# A helical minibinder against acetylglutamate kinase

Target, acetylglutamate kinase from the Terrabacteria group (possibly a single domain of it): MVIISIAAASPDLEATTNRLLRNAPDFARLFNHFYGSRVASKFEQLLTDHLVIAADLVNAAKSGNSQAAAVAEKRWYTNADEIVHFLNCINPYWTSKHMREMWYEHLALTKAEAVARLNKDFEEDIAIFDKIEKQALMMADSFSNGIIRQFCL

Starting binder, 88 residues: SPILVRLFFASIFINYFIMRLESTIYEIDLIIEILKKESDEENKEEIKKLIKILEVIKKIIEQIIKKYEQQKEIIRKLIDELEEEEAQ

Structure prediction before any mutation:
């Protein structure tokens, strides 16, 4: 019995969440330029909720509370549906079908990476991050194309 | 400009990538600290091997972060130049 337990090293979820929350203001600044402050504030709130719910999901999974994790995951997909609806309302080139497919894939990949990290499988974490990176660049293209088309840039 | 819009979104997602990778490094460092504290004569060589593996993984992540930091700086300079041109 010389196997080392890595189980106690949990991610510092509060520090991670705080760092990720800095992204919501950057999105809001860009949206404020094209859509004004009311739209930008709503989008910032939706993204902030998105990150907070993700943290709740990871906390529930880390504590072994499968019921709380299921509730948080349902809230997370409900928030994604709200984001998709909001985006389609402000820009018709961000179609509901395309946006939902991208946001749902983003959620599934993010959950898969969180599970790998909770299992201390950092090689798998990096492999999933490669997929997250590619999917997120497709999201960046989709956001860009919608704005370019709507404003005739 | 369409290029400015693309550069803005690229910058946002690159910042996101860097922050996620930095979070992974933080967690690896915490695990290395725990492994050092759990070391004894019975498991000493196993711990040494695990720490070496984790440090290799950390170095790979640091190289990825370095490449993204360089790309972020290039994007920032391009955005600044294009915004100056559009203001004229």
């Amino acid at each position: 019995m010389v196997i080392i337990s890595i189980a106690a090293a949990s991610p510092d979820l509060e520090a991670t969440t705080n760092r990720l929350l800095r992204n919501a203001p950057d999105f809001a600044r860009l949206f404020n330029h094209f859509y004004g402050s009311r739209v930008a504030s709503k989008f910032e709130q939706l993204l902030t909720d998105h990150l907070v719910i993700a943290a709740d999901l990871v906390n529930a999974a880390k504590s072994g509370n499968s019921q709380a994790a299921a509730v948080a995951e349902k809230r997370w997909y409900t928030n994604a549906d709200e984001i998709v609806h909001f985006l389609n309302c402000i820009n018709p080139y961000w179609t509901s079908k395309h946006m939902r497919e991208m946001w749902y894939e983003h959620l599934a990949l993010t959950k898969a990476e969180a599970v790998a990290r909770l299992n201390k499988d950092f090689e798998e974490d990096i492999a999933i991050f490669d997929k997250i990176e590619k999917q997120a660049l497709m999201m960046a293209d989709s956001f860009s194309n919608g704005i370019i088309r709507q404003f005739c840039l | 400009s369409p290029i400015l819009v693309r550069l803005f979104f690229a910058s946002i997602f690159i910042n996101y990538f860097i922050m996620r990778l930095e979070s992974t490094i933080y967690e690896i460092d915490l695990i290395i600290e725990i492994l050092k504290k759990e070391s004894d004569e019975e498991n000493k060589e196993e711990i040494k091997k695990l720490i070496k593996i984790l440090e290799v993984i950390k170095k790979i992540i640091e190289q990825i972060i370095k490449k993204y930091e360089q790309q972020k700086e290039i994007i920032r300079k391009l955005i600044d130049e294009l915004e100056e041109e559009e203001a004229q």

The site was a long, mostly helical surface of the target. At one end, the start of binder helix 1 lay against target F27, L30, F34, F143, I147 and I148. The middle of that helix passed target F129, E133 and A136, then reached E113, R117 and F122. Binder helix 2 ran alongside, touching target F122, I126 and E133. All structures and effects on binding described here were computed, and however reasonable they appear, none was measured.

## Along binder helix 1

The first design carried E38L, far along helix 1, where the binder's glutamate had no consistent contact with the target. It scored level with the starting design and was not kept. Leucine found no lasting partner either, so the added hydrophobic surface apparently had nothing to cover.

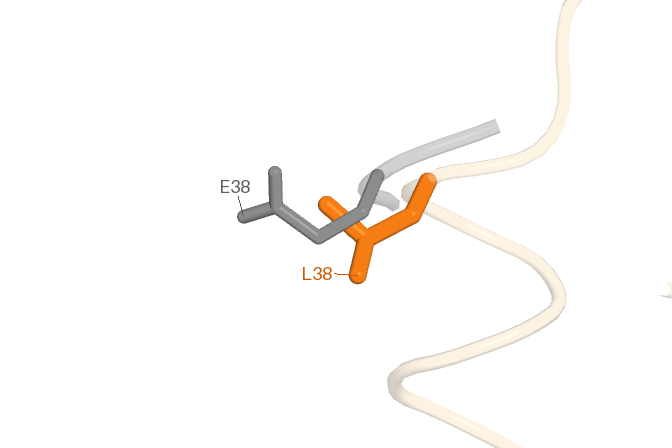
E38L, with the old side chain in gray and the new one in orange; target residues, blue in these close-ups, are too distant to appear here. Here and below, any dashes link polar atoms that lie close in one sampled model; the text goes by what most predictions agree on, which may be fewer bonds.

F17L altered the middle of helix 1, where phenylalanine had rested on target F129, E133, A136 and L137. The change was computed to be favorable and was carried forward. Leucine held on to F129, E133 and A136 and exchanged L137 for I132. A smaller, more flexible hydrophobic side chain may have settled against this target helix more easily than a rigid ring.

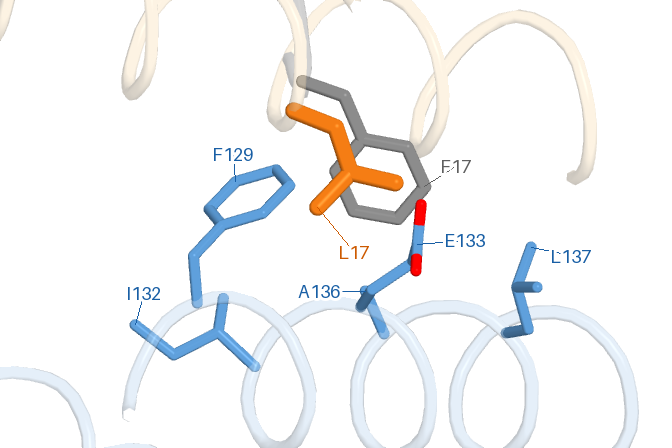
F17L beside target F129, I132, E133, A136 and L137.

Next came V5I+Y16F. Binder V5 had sat among target F34, S144, I147 and I148, and binder Y16 had touched target H106 and A136. This design scored below the best design so far, the one with F17L alone. Isoleucine reached target L153 but lost I147, while phenylalanine kept A136 and lost H106. An extra methyl group could have disturbed a close fit at position 5, or the missing hydroxyl could have mattered at 16. The two effects could not be separated.

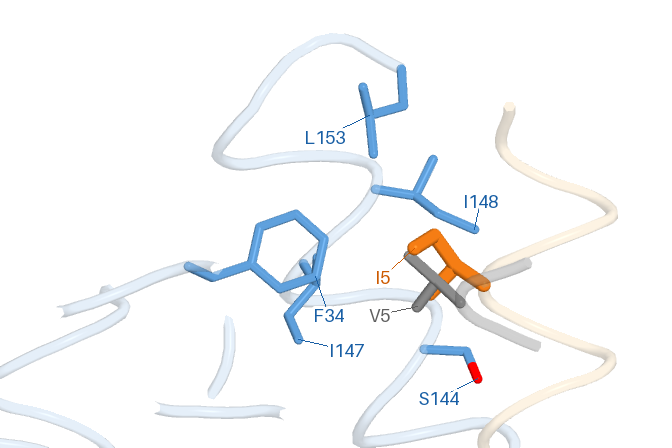
V5I among target F34, S144, I147, I148 and L153.

In Y26V, the binder gave up a tyrosine that by then only grazed D12 on a target loop. Predicted binding was essentially unchanged, and tyrosine stayed. Valine made no regular contact with the target, which suggested that the ring had contributed little at this edge.

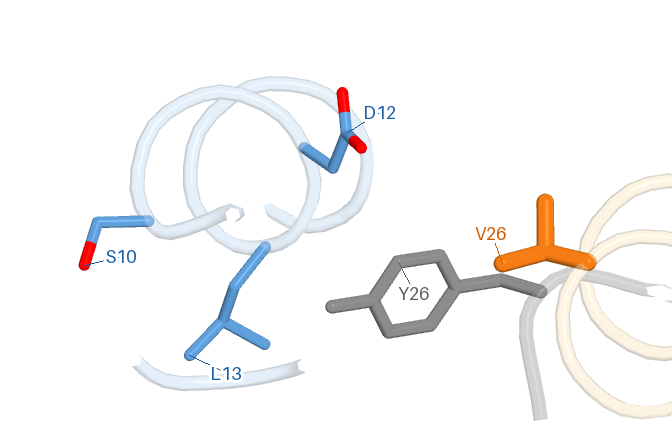
Y26V near target S10, D12 and L13.

## The target surface from F122 to A136

On binder helix 2, I57M replaced an isoleucine that lay against target F122, E123 and I126. The design scored about the same as the best so far and was set aside. Methionine retained F122 and E123 but not I126. Small contacts appeared elsewhere, including a hydrogen bond from binder S23 to target T16, with no net benefit. A flexible chain of similar size seemed to offer this patch nothing extra.

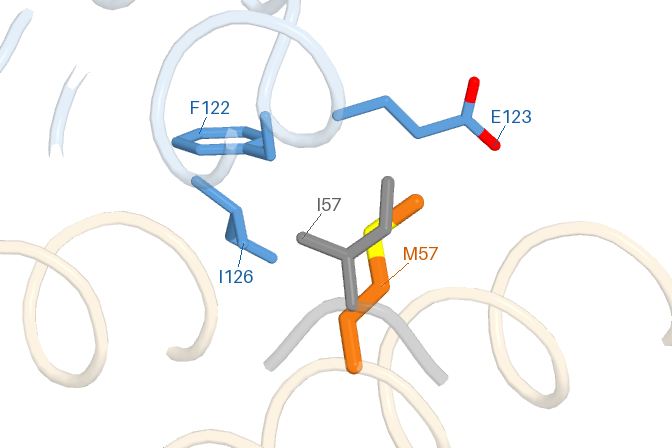
I57M against target F122, E123 and I126.

One helical turn away, L54E put a charge in place of a binder leucine that touched target F122. Its computed effect was neutral, and it was not adopted. Glutamate only brushed the ring. That so little followed from weakening this contact implied that position 54 was peripheral, and probably exposed enough for the charge to stay in water.

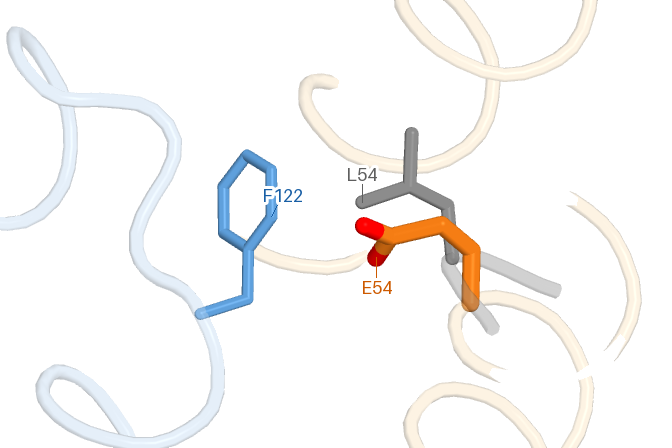
L54E next to target F122.

L17V shortened the binder leucine that contacted target F129, I132, E133 and A136. The result was a far poorer predicted binder, so L17 remained. Valine touched only F129, and binder I57 also lost its contacts with target F122 and I126. Valine is short, branches close to the backbone and is less suited to a helix than leucine. It probably could not span the gap to the target, and the loosening may have spread to helix 2. Position 17 thus appeared to need the reach of phenylalanine or leucine, with leucine fitting better.

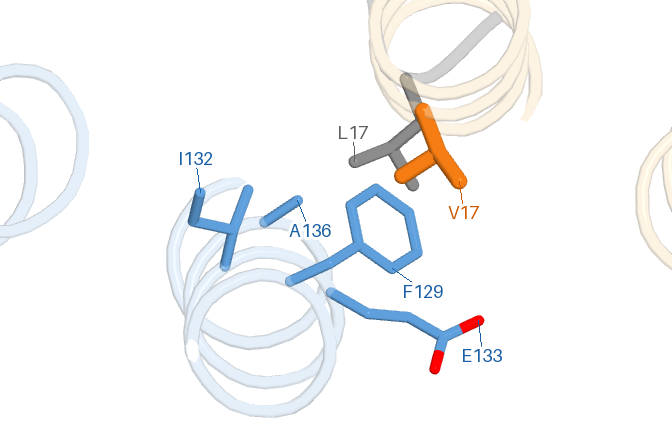
L17V facing target F129, I132, E133 and A136.

I57Y introduced an aromatic ring where the binder's isoleucine met target F122, E123 and I126. This design scored above the best so far and replaced it, now carrying F17L+I57Y. Tyrosine touched the same residues, plausibly covering them more broadly than isoleucine or methionine had, with a hydroxyl compatible with the polar surroundings.

Helix 1 contacts shifted as well. Binder R20 gained target I132 and lost both a backbone hydrogen bond and a close like-charge approach to target R117. Binder S23 gained a backbone hydrogen bond to R117 as binder T24 lost its bond there, and binder Y26 bonded to target D12. Some of the gain may therefore have been indirect.

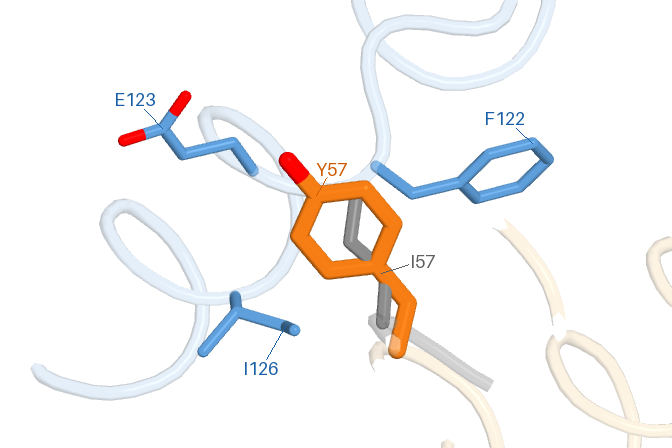
I57Y against target F122, E123 and I126.

## The hydrophobic end and the charged flanks

V5K placed a lysine at the binder position surrounded by target F34, S144, I147 and I148. It was computed to be strongly unfavorable and was discarded. The binder could no longer be placed on the target with confidence, so no new contacts could be assigned. The likely cause was a long, charged side chain forced into a largely hydrophobic pocket, with no acidic partner to compensate for the loss of water.

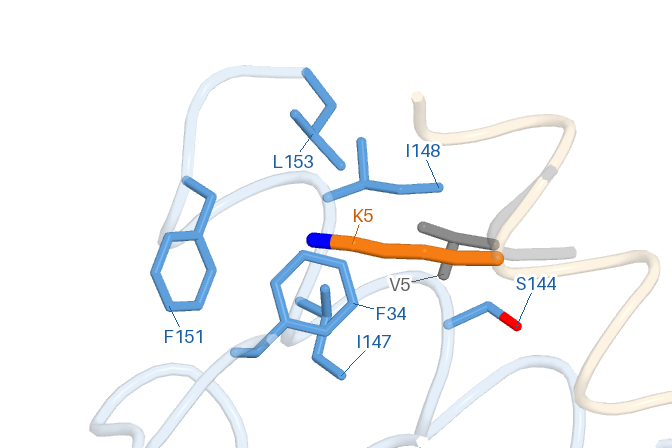
V5K, laid onto the earlier design's pose, with target F34, S144, I147, I148, F151 and L153.

R20K+I64K changed both binder helices. R20 had formed a salt bridge with target E113 and leaned on I132, whereas I64 had made only marginal contact with target F129. The pair yielded a better predicted binder and joined F17L+I57Y in the best design so far.

K20 preserved the arginine's contacts with E113 and I132. K64 lay against F129 and formed salt bridges with target D130 and E133. Elsewhere, binder T24 regained its hydrogen bond to target R117, binder L35 reached target I6, and binder Y26 left target D12. Lysine suits a site such as 64, where its hydrocarbon stem can cover a ring while its tip meets acidic groups. That offered an attractive explanation, but neither change was tested alone, so the credit belonged to the pair.

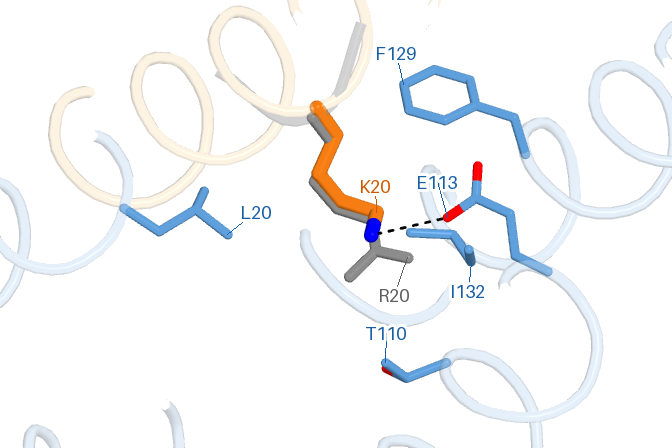
R20K with target L20, T110, E113, F129 and I132.

The following design combined P2A+L54F. Binder P2 had touched target I148 and L153, and binder L54 had touched target F122. It scored neither clearly above nor below the best so far, and neither change was retained. Alanine and phenylalanine each kept the partners of the residue they replaced. Unless opposing effects cancelled, both positions were tolerant, in keeping with the earlier result for L54E.

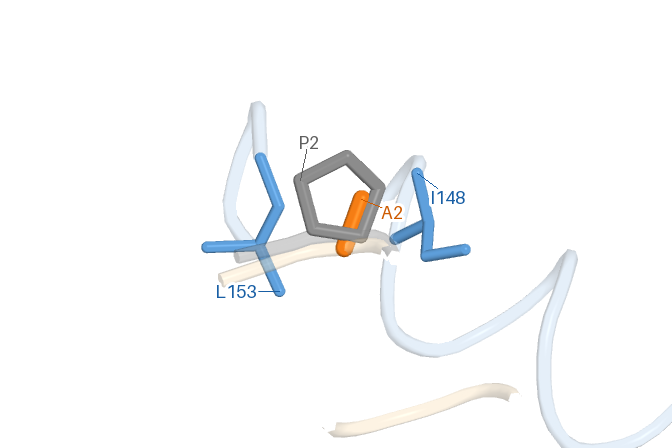
P2A beside target I148 and L153.

## Around target R117

In S23R+K64H, the binder lost a serine that was hydrogen-bonded to target R117, together with the lysine that engaged target F129, D130 and E133. This combination was computed to be unfavorable and was dropped. R23 brought a positive charge close to R117 in place of the hydrogen bonds. H64, shorter than lysine and mostly uncharged at neutral pH, made only faint contact with D130. Binder E27 also lost its salt bridge with target K120 and its contact with F122. Charge repulsion and the missing salt bridges were both credible causes, and their shares were unknown.

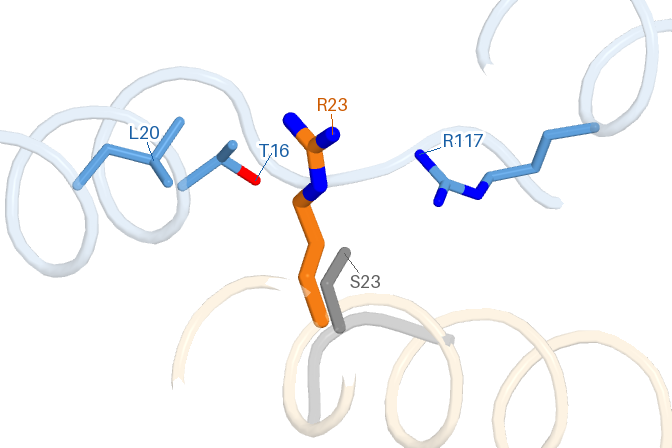
S23R near target T16, L20 and R117.

S23E alone put the opposite charge at the binder position that bonded to target R117. It left predicted binding about where it had been, and serine was kept. Glutamate gave up the bonds to R117, instead contacting and hydrogen-bonding to target T16 and forming a salt bridge with target R19. One set of polar interactions appeared to have been traded for another of similar value.

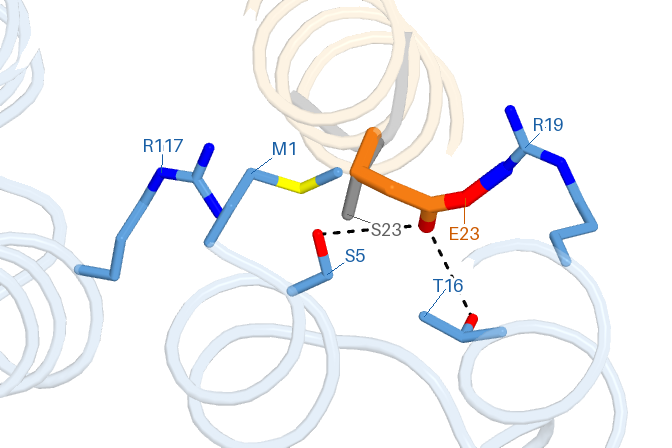
S23E with target M1, S5, T16, R19 and R117.

T24S removed a methyl group from the binder threonine that hydrogen-bonded to target R117 and touched F122. The design scored on a par with the best so far and did not displace it. Serine kept the bond to R117 and added one to target D125, but lost F122. The backbone hydrogen bond between binder I12 and target N23 also disappeared. The polar gain may have offset these small losses.

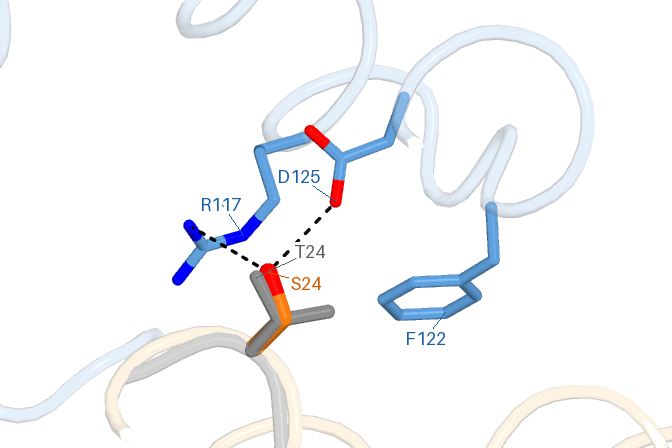
T24S among target R117, F122 and D125.

S23E+L54F brought together two changes seen earlier, replacing the binder serine at target R117 and the binder leucine at target F122. No clear difference was computed, and the pair was not taken up. E23 again engaged target T16 and R19, this time with a backbone hydrogen bond to R117 as well, and F54 rested on F122. Binder T24 and Y26 picked up contacts with target R117 and P11, respectively. The extra contacts did not translate into stronger predicted binding, perhaps because they lay at the exposed rim.

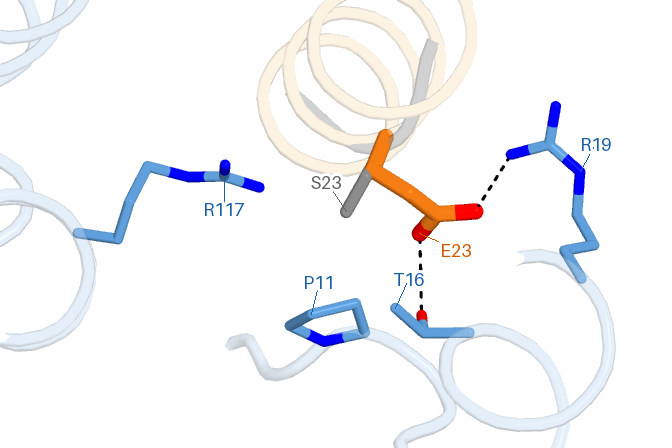
S23E, from the design that also carried L54F, with target P11, T16, R19 and R117.

## The complex and the target's preferences

The best design overall carried F17L+R20K+I57Y+I64K. It scored far above the starting design, and its interface was predicted with confidence.

Final binder: SPILVRLFFASIFINYLIMKLESTIYEIDLIIEILKKESDEENKEEIKKLIKILEVYKKIIEQKIKKYEQQKEIIRKLIDELEEEEAQ

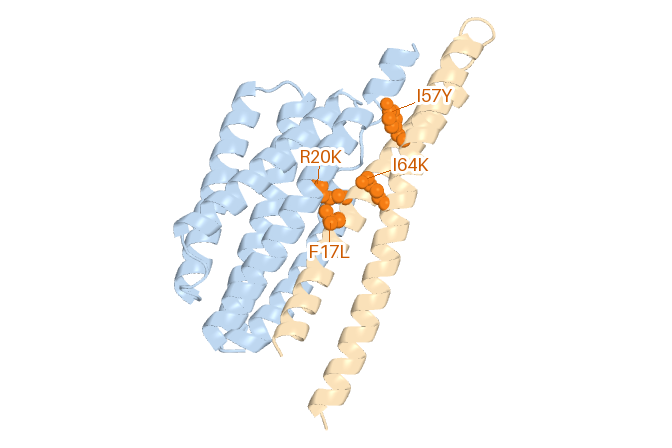
The whole final complex, with the target in pale blue, the binder in pale orange and the side chains that differ from the start as orange spheres.

The predictions favored a hydrophobic face on binder helix 1, with a compact nonpolar residue such as valine at position 5, next to target F34, I147 and I148. Position 17 did best with leucine against target F129, E133 and A136. Binder F9 and F13 covered the surface around target F27 and F143, although they were never varied. On helix 2, tyrosine at 57 was preferred over isoleucine or methionine for target F122, E123 and I126.

Beside this core, the predictions favored lysines at binder positions 20 and 64, tested as a pair, facing target E113 and D130/E133. Hydrogen-bonding or acidic residues at 23, and a small hydroxyl-bearing residue at 24, suited the region around target R19 and R117. The changes tried at binder positions 2, 26, 38 and 54 made little difference.

The clearest things to avoid, by these predictions, were lysine in the pocket at binder position 5 and a side chain as short as valine at 17. With less certainty, since they were tested only in pairs, the predictions also disfavored enlarging V5 while removing the hydroxyl of Y16, and placing arginine at 23 near target R117 while giving up the lysine at 64.